The target is a ryanodine receptor Ryr domain-containing protein, possibly a single domain of it.

Target sequence: MKSSPRKIARTAHDAIRRFNLILGDTDTLWKEEPEKVKRVWTKHVTYIIDHPDSDARTVHELWRNYKEGEGWIFGEDKSRDEKTHPCLTSYDELHEIEKMKYYIFIETVLEQSK

Starting minibinder sequence: DEEKEDELEEIKDLLKILDRIAKRIKEKIKRGGKKNSSDDKLLEILEKIAEIVKEELKKLLKKQ

Folding the sequences together gives this model.
Amino acid sequence: MKSSPRKIARTAHDAIRRFNLILGDTDTLWKEEPEKVKRVWTKHVTYIIDHPDSDARTVHELWRNYKEGEGWIFGEDKSRDEKTHPCLTSYDELHEIEKMKYYIFIETVLEQSK
Amino acid sequence: DEEKEDELEEIKDLLKILDRIAKRIKEKIKRGGKKNSSDDKLLEILEKIAEIVKEELKKLLKKQ
Repeated sequence: MKSSPRKIARTAHDAIRRFNLILGDTDTLWKEEPEKVKRVWTKHVTYIIDHPDSDARTVHELWRNYKEGEGWIFGEDKSRDEKTHPCLTSYDELHEIEKMKYYIFIETVLEQSK
Repeated sequence: DEEKEDELEEIKDLLKILDRIAKRIKEKIKRGGKKNSSDDKLLEILEKIAEIVKEELKKLLKKQ
């Protein structure tokens, strides 16, 4: 059976979480993510399934539009209290390591949706 | 135990995904001709991360 978009979203989330852990960052377990966040991951998975030629730039803009819609702005440090995130920039200004997360997301979705 | 087996599987899955990304970038360079500094930097970072992931996998397999 094909994996549902929600199951694919968990798989992509876990892969990116493992990537972040290897880089020395902490990250949230899927089961601890708010339902709102899980729905956003699932929505973005569905988008990639429907548009399989999407690239990392597109995924960045999906994430950015969501964050900015929630009131987040650019800041050098990630802060939930101040709603700042260092990746709220244009795609071309991202460090290459941050772009890798989008490649992981897309590759995972395309692999799991076959 | 069960947590170790889940971690091992996650690391194996991540390594497979990183390998596919690397192959896709290398194919882009071959087809498109001129590689740019962004592609070079991405491949360099990818190779360093893949090496770290492989070392983590080796350590887990030896303890198994």

All structures and binding outcomes here come from computed models of the complex, not from measurements.

The predicted outcome of E10Y with I11Y is a large loss of binding. In the starting binder, both positions face target R18 from helix 1: E10 forms a salt bridge with it, despite lying near the like-charged target D14, and I11 packs against it. The variant cannot be placed reliably on the target. Losing the charge pair or crowding in two aromatic rings could each be responsible.

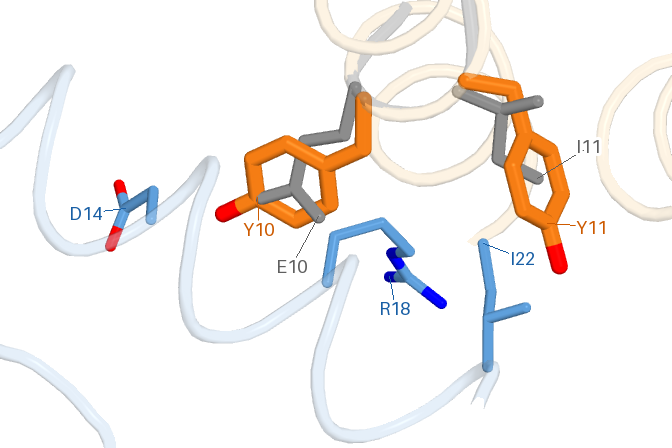
E10Y and I11Y laid onto the starting pose near target D14, R18 and I22, with old side chains gray, new ones orange and target residues blue. Each close-up shows one of several predicted models, with close polar atoms joined by dashes; the text follows the consensus of the predictions, so the two can differ.

With the starting design as the baseline, I11S, L14M and R20N together sharply lower predicted affinity. Along binder helix 1, I11 rests on target R18, L14 on target R18, F19 and I104, and R20 on target E107 and E111, pairing with the latter's charge. No dependable pose emerges. Serine offers less nonpolar surface and asparagine has no charge, but the effects cannot be separated.

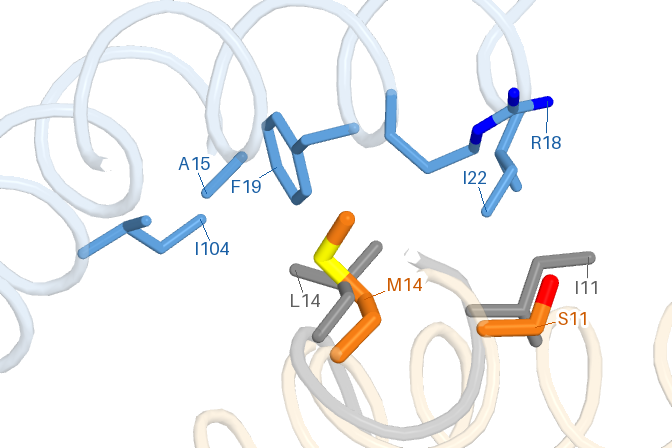
L14M and I11S laid onto the starting pose near target R18, F19 and I104.

The binder with L14I and I17M is a much weaker predicted hit than the starting design. Binder L14 and I17 share target I104, and I17 also touches target E107. The variant's placement is uncertain. Both changes remain hydrophobic, which suggests that shape matters at one or both positions.

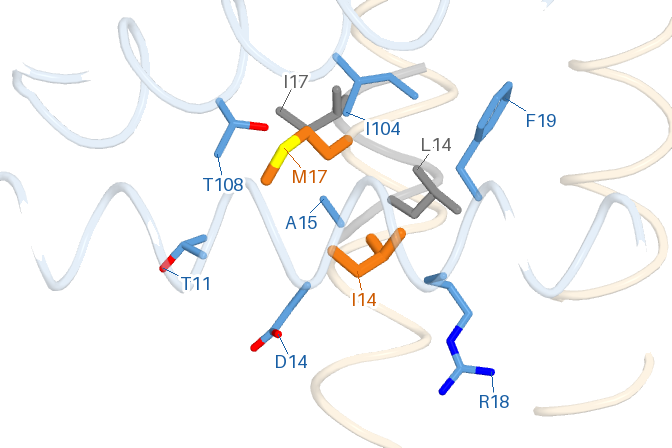
L14I and I17M laid onto the starting pose near target R18, F19 and I104.

R24Q results in a large predicted loss of binding. Binder R24, on helix 1, forms a salt bridge with target E107, and with glutamine there is no trustworthy pose. Glutamine can hydrogen bond but is shorter and neutral, so the charge pair is probably important.

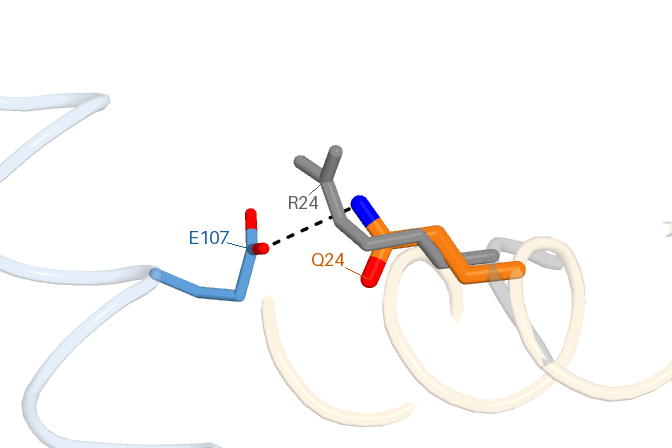
R24Q beside target E107.

Relative to the starting design, I21V with K62A raises predicted affinity. Binder I21 packs against target M100, Y103, I104 and E107, while the smaller valine keeps only Y103 and E107. Nearby, binder I25 now reaches target Y103 and binder I45 reaches target M100, so the helices may settle closer. Position 62, on helix 2, has no lasting contact either way, though a contribution from it cannot be excluded. Both changes carry forward.

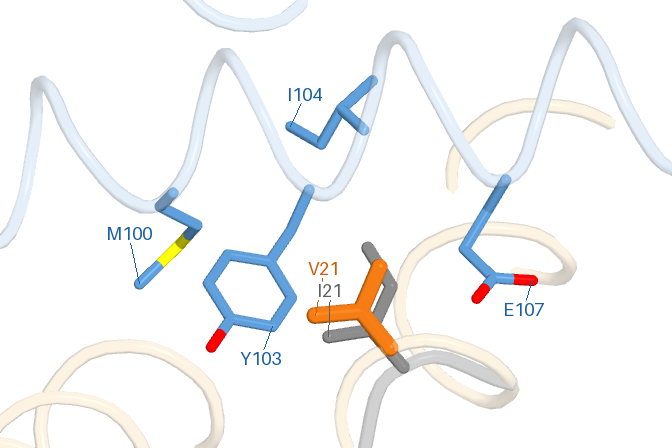
I21V among target M100, Y103, I104 and E107.

The binder with R24Q and L42I is a far weaker predicted hit than the best design so far. It gives up the salt bridge to target E107 and reshapes a helix 2 residue that lies against target E96, M100 and Y103. Its pose is unresolved. R24Q alone already has this effect, so little can be concluded about L42I.

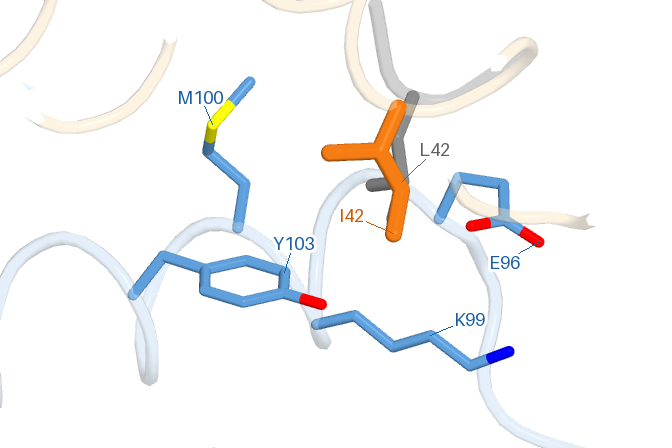
L42I near target E96, K99, M100 and Y103.

The predicted outcome of E9Q is no real change in binding. Neither side chain at this helix 1 position makes steady contact with the target, which fits the result. E9 stays.

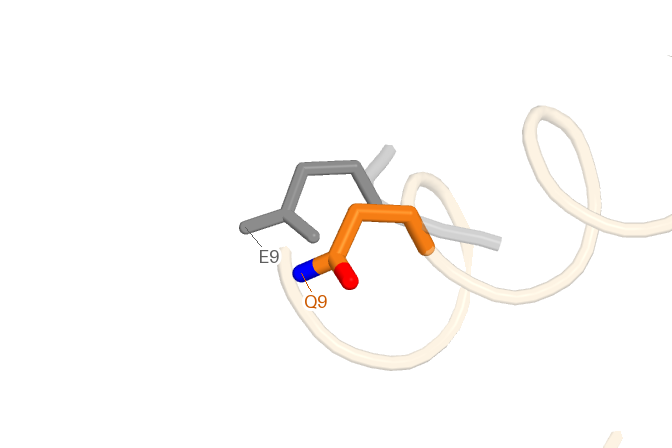
E9Q, with no target residue close enough to show.

Against the best design so far, I17N, R24F and K28E greatly lower predicted affinity. Binder I17 packs on target I104, E107 and T108, R24 pairs with target E107, and K28 grazes target Y103. The models find no convincing pose. Likely liabilities include a polar amide on a nonpolar patch and the loss of positive charge near target E107, but none is isolated.

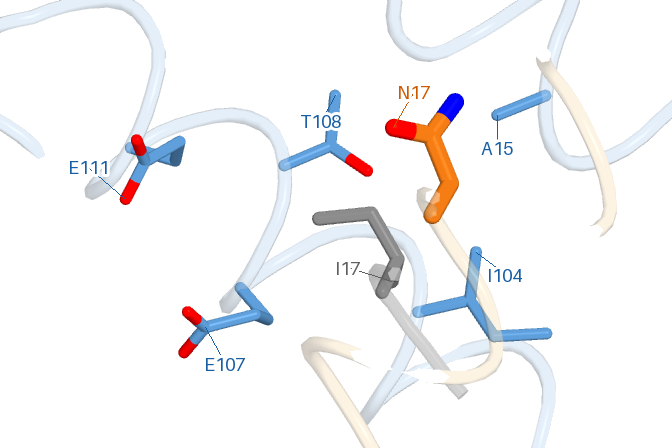
I17N near target I104, E107 and T108.

The binder with E10A is a much weaker predicted hit than the best design so far. Alanine removes the repulsion with target D14 but also the salt bridge to target R18, and no reliable pose remains. The attraction appears to outweigh the repulsion, which could also explain the earlier variant containing E10Y.

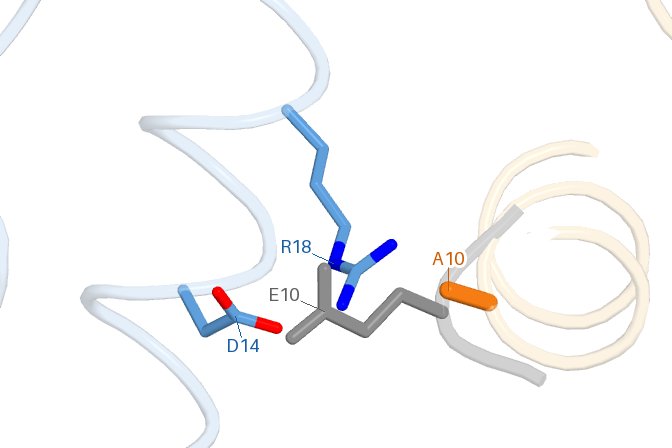
E10A beside target D14 and R18.

K28Q yields a predicted gain in binding. Where the binder's lysine only brushes target Y103, glutamine hydrogen bonds to it, a natural role for an amide beside a tyrosine. Binder V21 also gains packing on target I104 and binder R24 on target Y103, while binder S38 loses its hydrogen bond to target E96. A closer fit around the tyrosine probably accounts for the gain, and Q28 is kept.

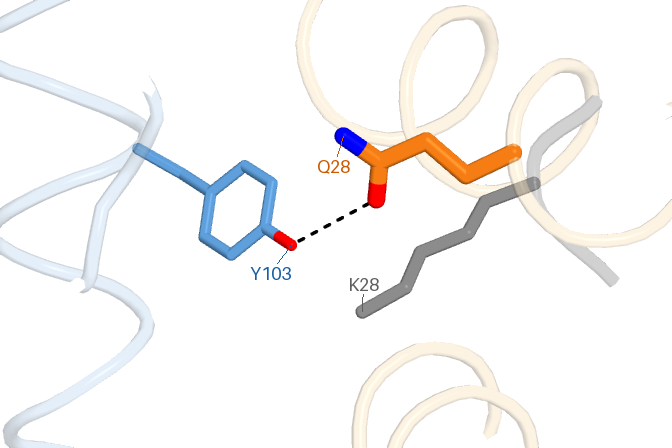
K28Q beside target Y103.

Compared with the best design so far, K63M leaves predicted affinity at about baseline. This position at the end of binder helix 2 does not engage the target as either residue. The change is not kept.

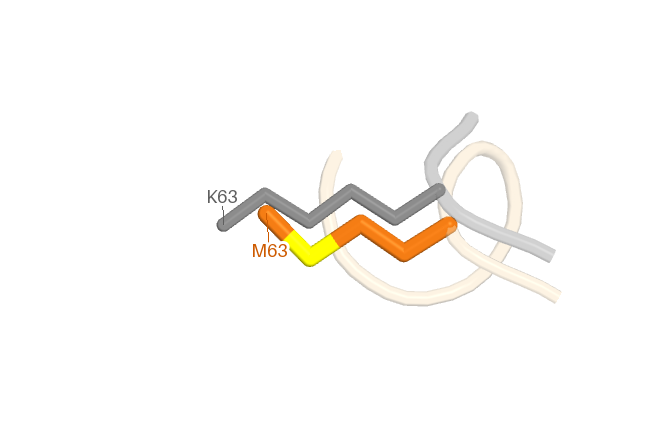
K63M, with no target residue in range.

The binder with D40K is a stronger predicted hit than the best design so far. Position 40, on helix 2, has no persistent target contact before or after, and binder S38 loses a hydrogen bond to target K99. The contacts do not explain the gain, although the charge reversal might act at a distance. K40 carries forward.

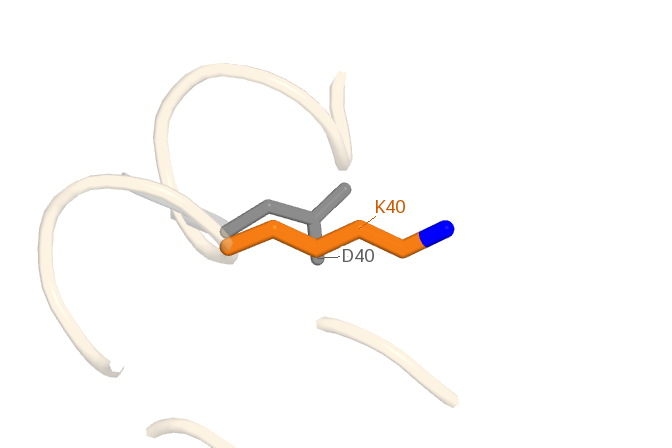
D40K, with no target residue nearby.

The predicted outcome of E10Y with R20H is a large loss of binding. Binder E10 pairs with target R18. Binder R20 packs on target E107 and E111 and pairs with E107, though it sits near the positive target K114. The variant has no well-defined pose. Histidine is short and mostly neutral, but losing E10 could be enough by itself.

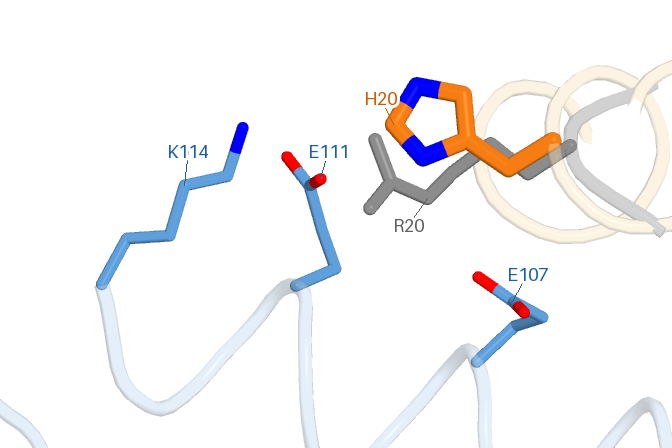
R20H near target E107, E111 and K114.

With the best design so far as the baseline, E7T, K30A and I45E keep predicted affinity about level. Binder E7 packs and forms a salt bridge with target R18, whereas threonine hardly reaches it. Position 30 stays off the interface, and glutamate at 45 packs on target E96 and M100 as isoleucine does. The E7 salt bridge thus seems less critical than that of E10, unless the changes offset one another. None is adopted from this variant.

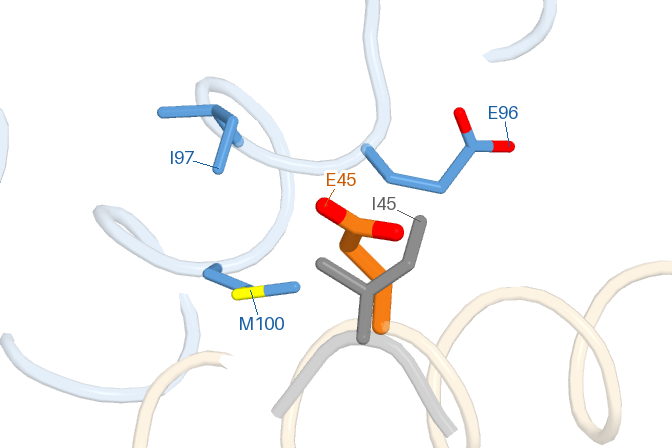
I45E near target E96, I97 and M100.

The binder with L18M, R24M and I49T is a far weaker predicted hit than the best design so far. Binder residue 18 shifts from target I104 to F19. M24 still packs on target Y103 but loses target E107 and the salt bridge. On helix 2, I49 spans target F19, L23 and M100, while T49 retains only F19. Binder L14 gains target I104, but binder V21 loses it and binder R20 loses packing on target E111. The missing charge pair and thinner hydrophobic coverage are both plausible causes.

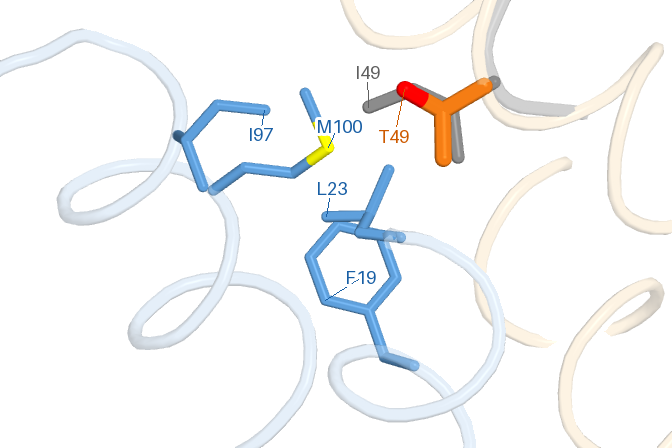
I49T near target F19, L23, I97 and M100.

I45E, L46N and V53A together give a predicted gain in binding. All lie on binder helix 2. E45 keeps the packing on target E96 and M100, N46 still meets target M100, and A53 only skims target I22, where valine packs against it. These contacts do not account for the improvement, and no single change can be credited. All three are kept.

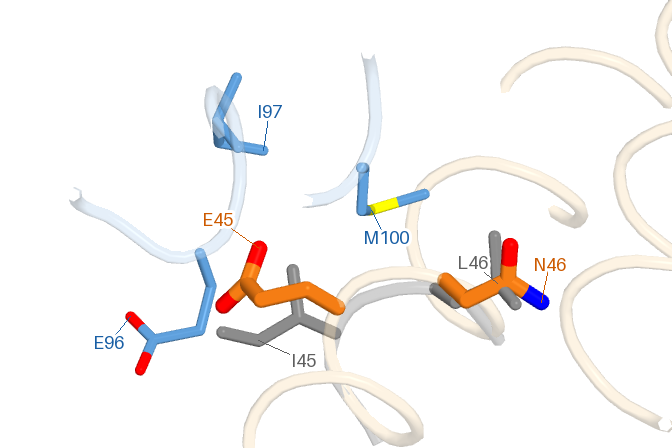
I45E and L46N near target E96, I97 and M100.

The best design overall carries I21V, K28Q, D40K, I45E, L46N, V53A and K62A. It is predicted to bind far better than the start, with a confidently modelled interface.

Final sequence: DEEKEDELEEIKDLLKILDRVAKRIKEQIKRGGKKNSSDKKLLEENEKIAEIAKEELKKLLAKQ

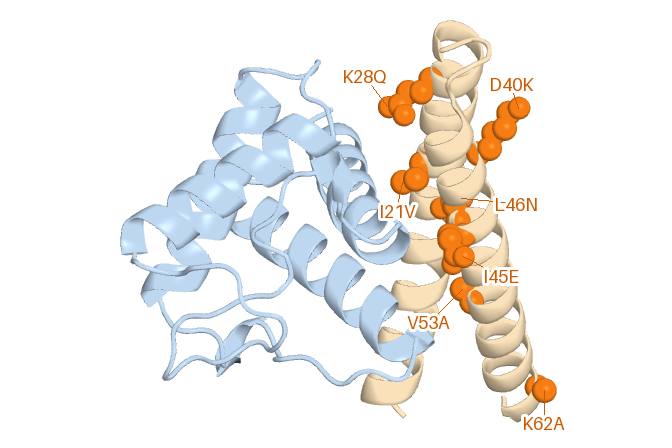
The final complex, with the target pale blue, the binder pale orange and side chains that differ from the start as orange spheres.

The predictions favor a binder that covers the target's nonpolar patch and pairs with the charges beside it. The clearest needs are an acid at binder position 10 for target R18 and arginine at 24 for target E107. Binder R20, facing target E107 and E111, also looks worth keeping, though it is only ever changed in combination. The same caveat applies to the aliphatic binder residues I11, L14, I17, L18 and I49, which cover target R18, F19, L23, M100 and I104.

Around target Y103, the models favor glutamine at binder position 28 for a hydrogen bond, with V21, I25 and L42 providing packing. Binder positions 45 and 46 accept polar side chains and 53 a small one, at least together, and lysine is preferred to aspartate at 40. The main things to avoid are neutralizing binder E10 or R24 and assuming that one hydrophobic side chain can stand in for another at positions 14 and 17.